# Nanobody variants against a DUF4325 domain-containing protein

The target was a DUF4325 domain-containing protein.

Target sequence: MKNIEISVAKDFSPAPGGRFKSQGDHSGEEFRDDILRPKLDIAIRENITLICNLDGCLGYPSSFLDESFGQLGREMKKKGIDILKYMTFISKDEPSLVENIQHYIRDN

Starting nanobody, numbered sequentially along the chain: DVQLQESGGGLVQAGGSLRLSCAASGSISSLKTIGWWRQAPGKEREFVARITKGGKTKLADSVKGRFTISIDSAENTLALQMNRLKPEDTAVYYCFATSDDAYWGQGTQVTVSS

Computed backbone of the complex, before any changes:
């Protein structure tokens, strides 16, 4: 089975919002629940890689990253799963973004 | 919270110029990204231009060579210089910023008559 690729800009929004759905559109909570978790569940079940393309967005609020990638990392860690084994990132526009996301996943 | 306020919109003939400004309540230098979106009637929001904290700029292909984005650190404002305007540039222009959260201005109308 081929790896899964998502584009935050194309598959969700080029303008990621804040932390929670209650605070506005295109939140980290919405991205986590509607896009990220379903695709990650498939990647884990099939033992394949979810490729997250981060290019094409205006920018990423820190609360967005923490609530999406960070919270999902915390959730799956409680189940004994390191989500970084199933995810890779493309971030040509801002290479340092990958390290920041990995930090949110690991330190929480 | 960061509050953003746009100004400089208006009516202009095709080929003309406008300069938009966006005033921020906090230091612009502390933001991850600040930039401009636009939305024409009946269309989705369209990226126009942005500046990141490191000073890197990006413009949409549709405005390259016509628009210039800049920050005035002394005045703590973001500017968008729009030259050789076309009717298809008609839209509400929104200032947008990211840091801990995403922030929007109220928008300013730009209308380009043929």
């Amino acid at each position: 089975m081929k790896n899964i690729e998502i584009s935050v800009a194309k598959d969700f929004s080029p303008a990621p919002g804040g932390r929670f759905k209650s605070q506005g559109d295109h939140s980290g909570e919405e991205f986590r629940d509607d896009i990220l978790r379903p695709k990650l569940d498939i990647a884990i079940r099939e033992n394949i890689t979810l490729i997250c393309n981060l290019d094409g967005c205006l920018g990423y609020p820190s609360s967005f990253l923490d609530e999406s990638f960070g919270q999902l990392g915390r959730e799956m860690k409680k189940k004994g799963i390191d989500i970084l084994k199933y995810m890779t990132f493309i971030s040509k526009d801002e290479p340092s973004l990958v390290e920041n996301i990995q930090h949110y996943i690991r330190d929480n | 919270d960061v509050q953003l306020q746009e100004s400089g919109g208006g009516l202009v003939q095709a080929g003309g110029s406008l300069r938009l400004s966006c005033a921020a309540s906090g230091s612009i230098s502390s933001l991850k990204t600040i930039g401009w979106w636009r939305q024409a009637p009946g269309k989705e929001r369209e990226f126009v231009a942005r500046i990141t904290k490191g000073g890197k700029t990006k413009l949409a292909d549709s405005v390259k060579g016509r628009f210039t984005i800049s920050i005035d650190s002394a005045e703590n404002t973001l500017a968008l210089q729009m030259n050789r305007l076309k009717p298809e540039d008609t839209a509400v222009y929104y200032c947008f910023a990211t840091s801990d959260d995403a922030y929007w201005g109220q928008g300013t109308q730009v209308t380009v008559s043929s």

All structures and binding outcomes described here were predicted, with no experimental measurement behind them.

## 1. T98H

T98H, in the nanobody's CDR3, was predicted to impair binding severely relative to the starting design, which remained the reference. T98 had rested against target G59 and P61, whereas the histidine variant could not be placed on the target with confidence. Glycine lets a partner come very close to the main chain, so there was probably too little room for an imidazole ring.

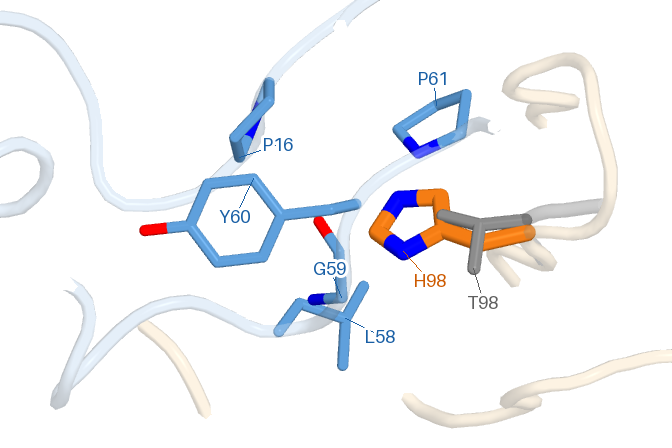
T98H overlaid on the reference pose, with the old side chain in gray, the new one in orange, and target P16, L58, G59, Y60 and P61 in blue. Dashes in these pictures mark polar contacts in a single prediction; some don't hold up in repeat predictions, and the text doesn't count them.

## 2. R50W

The CDR2 mutation R50W was expected to reduce affinity sharply and was not kept. R50 had only grazed target L58 and D93, yet the variant had no reliable binding mode. With so little contact to lose, the likelier problem was the rigid indole, which cannot bend aside as arginine can.

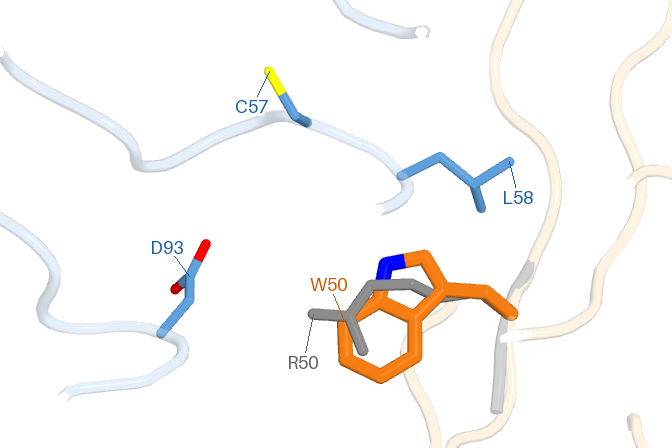
R50W overlaid on the reference pose, beside target C57, L58 and D93.

## 3. F96E

F96E, at the base of CDR3, was predicted to be highly damaging. The phenyl ring had lain against target L58, and no convincing complex emerged with glutamate in its place. The mutation presumably both removed a hydrophobic contact and put a charge where shedding water would be costly. F96 was retained.

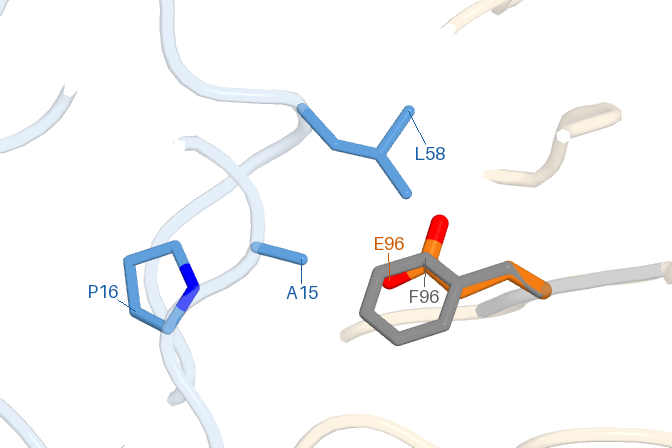
F96E superimposed on the reference pose, with target A15, P16 and L58.

## 4. D100N

D100N was predicted to impair binding, leaving the reference unchanged. This CDR3 aspartate had hydrogen-bonded to target S63 through its backbone, including a main-chain to main-chain bond. Asparagine could in principle do the same, but the variant's placement was uncertain. The contacts did not explain the loss, although the negative charge may have mattered to the loop's shape or electrostatics.

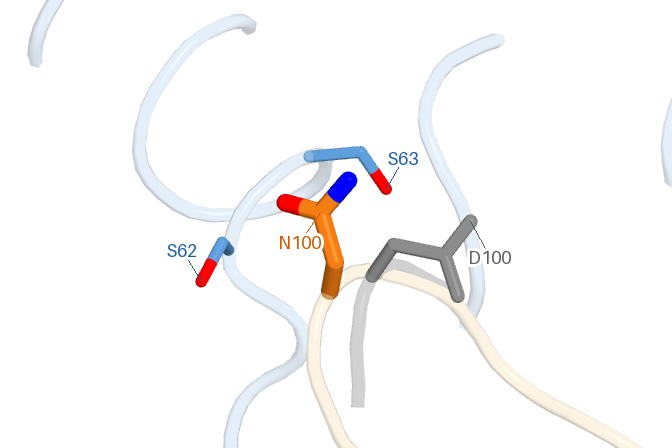
D100N next to target S62 and S63.

## 5. D101R

With D101R, the modelled interface deteriorated markedly, and the variant was dropped. The CDR3 aspartate had formed a hydrogen bond with the backbone of target G18; with arginine, no dependable arrangement was found. A short carboxylate is well suited to accepting a bond from a backbone amide, a role that a long, positively charged donor probably could not fill.

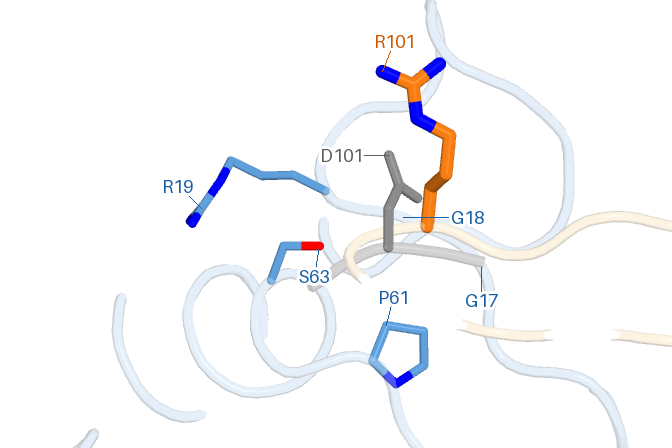
D101R with target G17, G18, R19, P61 and S63.

## 6. R50K/T98V

The pair R50K/T98V was predicted to improve binding and became the new reference. Where R50 had made only glancing contact, K50 hydrogen-bonded to the backbone of target C57 and L58. V98 preserved the threonine's contacts with target G59 and P61 and added Y60.

Lysine's compact ammonium group can donate to neighbouring carbonyls, while valine keeps threonine's branched shape and trades its hydroxyl for a methyl. Both plausibly suited this target loop, but neither was tested alone, so the gain belonged to the pair.

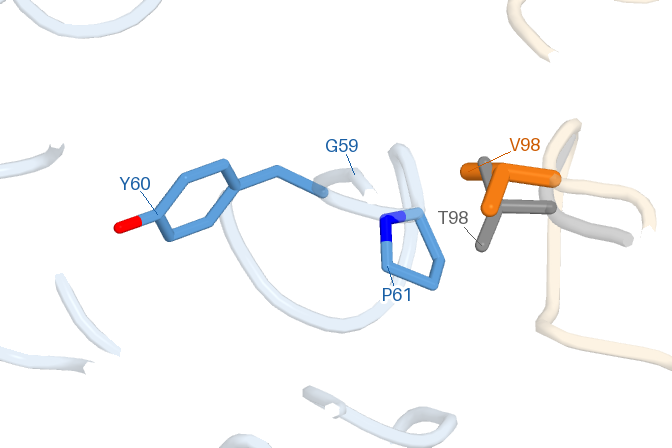
T98V against target G59, Y60 and P61.

## 7. T33I/K50R

T33I/K50R was expected to reduce affinity and was not carried forward. In CDR1, T33 had brushed target L58, and I33 extended this to G59 and E94 without engaging any of them firmly. R50 exchanged the lysine's bonds to target C57 and L58 for a bond to the D93 backbone, and nanobody W104 gained contact with target L58. The new contacts apparently did not make up for those of K50, although I33 may have carried its own cost.

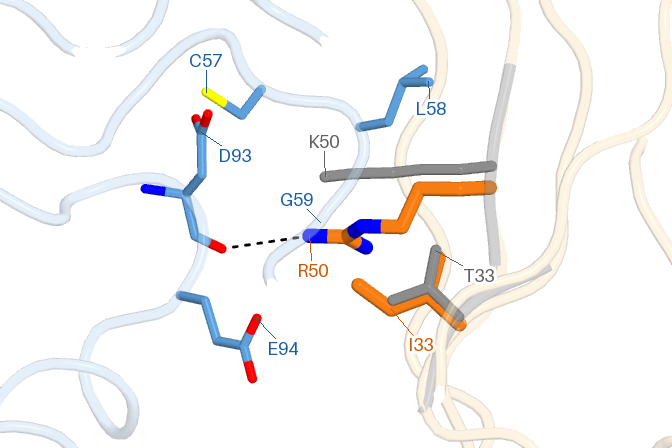
T33I and K50R with target C57, L58, G59, D93 and E94.

## 8. K58L/V98A

The modelled interface deteriorated with K58L/V98A, so the reference stood. In CDR2, nanobody K58 had formed a salt bridge with target D93, which leucine could only lean against. A98 still met target G59 and P61 but no longer reached Y60. New contacts from nanobody T52 to target E94, and from nanobody A102 to target G17, did not compensate. The lost charge pair, the smaller side chain at 98, or both could have been responsible.

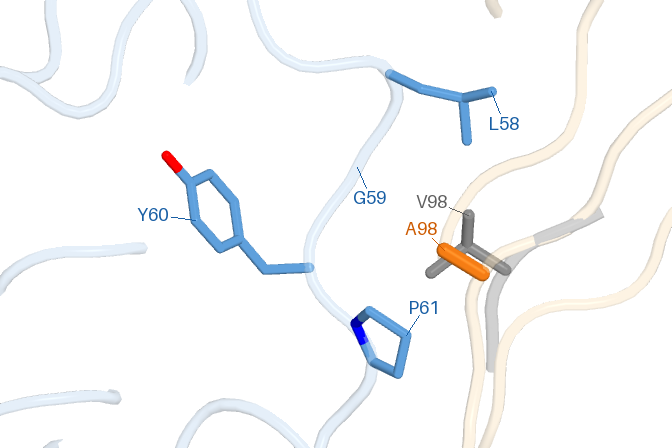
V98A beside target L58, G59, Y60 and P61.

## 9. V98P/D101L

V98P/D101L was predicted to be severely damaging and was discarded. V98 had covered target G59 to P61 and D101 had bonded to target G18, but the variant gave no trustworthy complex for comparison. Proline removes a backbone amide hydrogen and could have distorted CDR3, while a leucine side chain cannot accept a hydrogen bond. Their effects could not be separated.

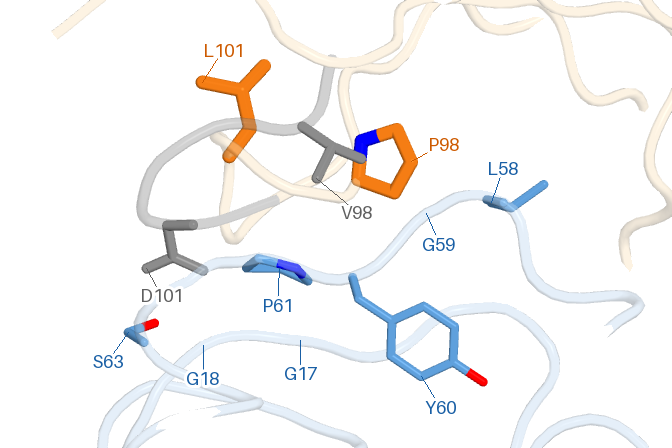
V98P/D101L overlaid on the reference pose, with target G17, G18, L58 to P61, and S63.

## 10. V98I/D101I

For V98I/D101I, a large loss of affinity was expected, and the reference was retained. No reliable binding mode replaced the one in which V98 met target G59 to P61 and D101 met target G18. Isoleucine is a mild substitute for valine, so suspicion fell on position 101, where every replacement had accompanied a large predicted loss. Still, even an extra methyl group might have crowded position 98.

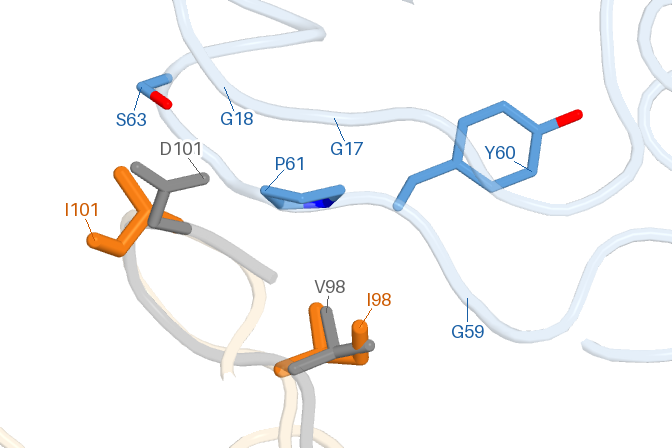
V98I/D101I with target G17, G18, G59 to P61, and S63.

## 11. S99L

S99L, in CDR3, was predicted to be advantageous and joined R50K/T98V in the reference. Serine and leucine made the same main-chain hydrogen bond with the backbone of target S62, and the new side chain found no partner on the target. Elsewhere, framework W104 gained contact with target L58. Leucine may have shifted how the loop settled, but the W104 contact had also appeared in the unfavourable variant 7, so it was at best a partial explanation.

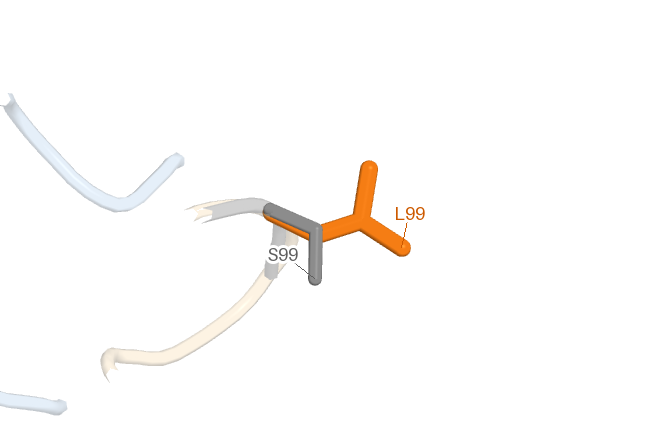
S99L, with no target residue near enough to be drawn.

## 12. K50R/G54S

The CDR2 pair K50R/G54S was predicted to impair binding and was not adopted. The lysine's bonds to the backbone of target C57 and L58 gave way to a marginal contact between R50 and L58. Position 54 had no persistent target contact as either glycine or serine.

Nanobody T33 gained a bond to the backbone of target L58, but nanobody K58 lost its salt bridge to target D93, and W104 drew away from target L58. This suggested that the larger arginine unsettled its neighbours, though an effect of S54 on loop shape remained possible.

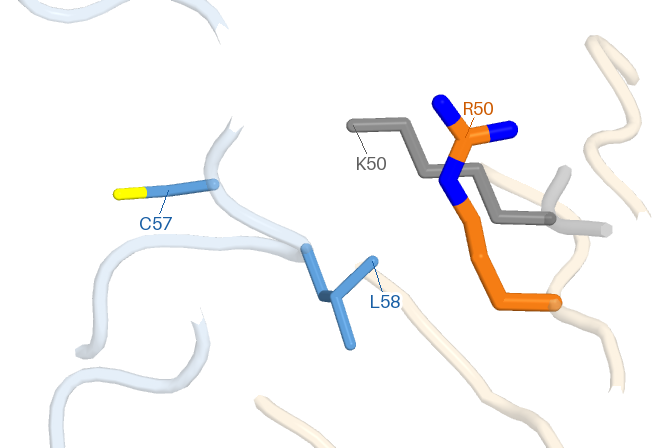
K50R beside target C57 and L58.

## 13. K32D

The CDR1 charge reversal K32D was expected to enhance affinity, and it was added to the reference. K32 had hydrogen-bonded to the backbone of target Y60, whereas D32 made no lasting contact with the target. Direct contacts therefore did not account for the gain. Longer-range electrostatics or a change in the loop's preferred shape may have outweighed the lost bond.

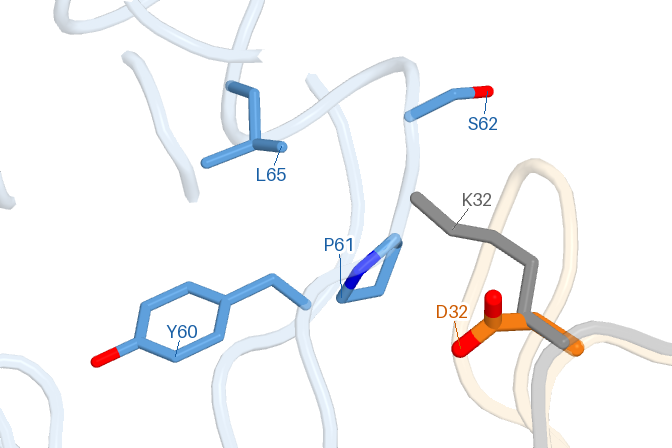
K32D with target Y60, P61, S62 and L65.

## 14. A102N

With A102N in CDR3, the modelled interface deteriorated, and alanine was kept. A102 had lightly touched target P16, G17 and P61, and N102 formed a hydrogen bond with the P16 backbone. That bond perhaps failed to repay the cost of stripping water from the amide and fitting a larger group against the target loop.

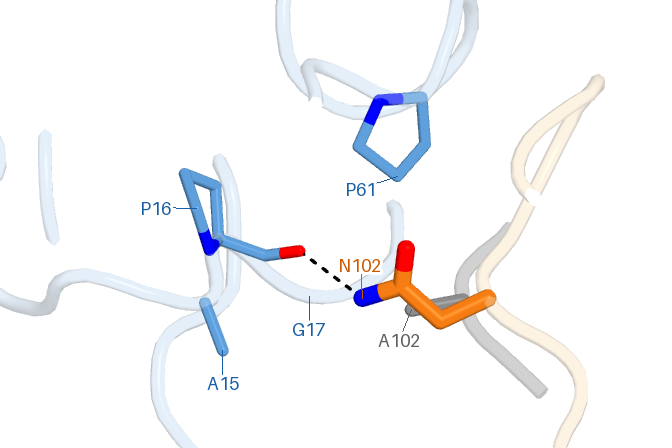
A102N near target A15, P16, G17 and P61.

## 15. K50R/G54S

K50R/G54S, now made in the reference containing D32, was predicted to impair binding severely and was again left out. R50 once more only skimmed target L58, forfeiting the lysine's bonds to C57 and L58, and the salt bridge from nanobody K58 to target D93 disappeared. This time S54 hydrogen-bonded to target E94, without rescuing the variant. Every return to arginine had lost the same backbone bonds and fared worse, which argued for lysine at 50, although K50R was never tested alone.

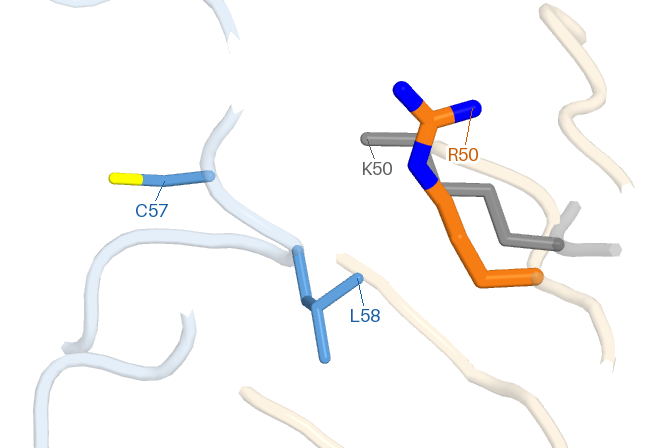
K50R with target C57 and L58.

## 16. K58M

K58M was predicted to be tolerated, with binding essentially unchanged, and the reference kept its lysine. Methionine lay against target D93 in place of the salt bridge. The charge pair thus seemed to offer little net advantage, as is common when water competes for both partners. This made V98A the likelier source of the loss in variant 8, though branched leucine need not behave like flexible methionine.

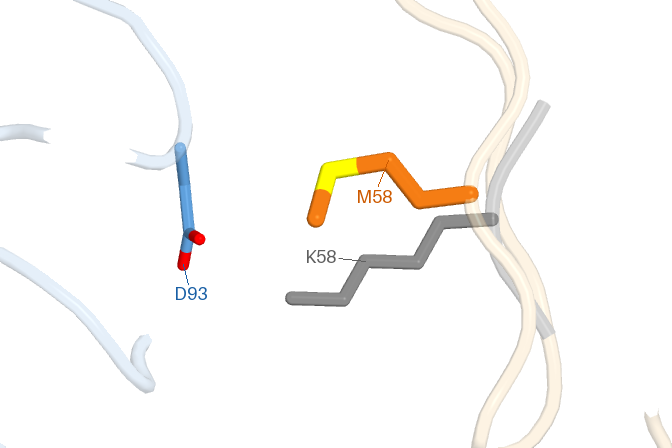
K58M beside target D93.

## The final design and what the predictions favor

The best design carried K32D/R50K/T98V/S99L. It was predicted to bind far better than the starting nanobody, and its interface was modelled with confidence.

Final sequence: DVQLQESGGGLVQAGGSLRLSCAASGSISSLDTIGWWRQAPGKEREFVAKITKGGKTKLADSVKGRFTISIDSAENTLALQMNRLKPEDTAVYYCFAVLDDAYWGQGTQVTVSS

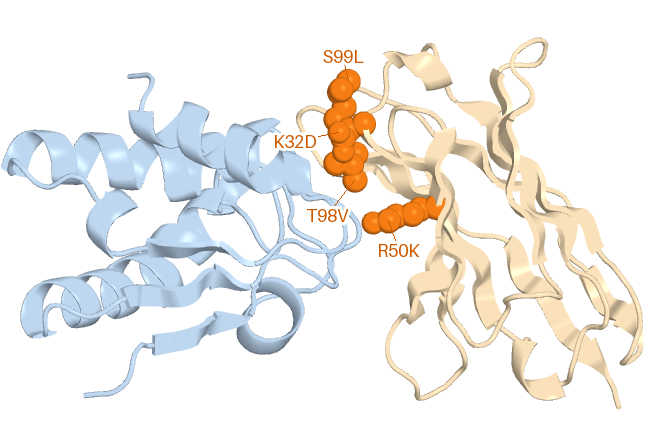
The whole final complex, with the target in pale blue, the nanobody in pale orange, and the side chains that differ from the start as orange spheres.

In the final model, nanobody W37, F47, F96 and W104 gathered around target L58, and the tryptophans also met target A15. The predictions favor keeping this aromatic surface free of charge, although only F96 was probed. Beside it, they favor lysine over arginine or tryptophan at nanobody position 50, bonding to the backbone of target C57 and L58. Nanobody K56 and K58 engaged the backbone and side chain of target D93, respectively, though methionine served about as well at 58.

In CDR3, the predictions favor a compact branched residue such as valine at 98, against target G59 to P61. They also favor leucine at 99 and aspartate at 100, whose main chains paired with target S62 and S63, and aspartate at 101 to bond with target G18. At the nanobody's periphery, alanine was preferred to asparagine at 102, and aspartate to lysine at 32.

The changes to avoid, on these predictions, are bulky rings at nanobody positions 50 and 98, a carboxylate at 96, and replacement of D100 or D101. What they favor is close nonpolar packing along the target's L58 to P61 loop, flanked by polar groups of the right size and charge to meet its backbone.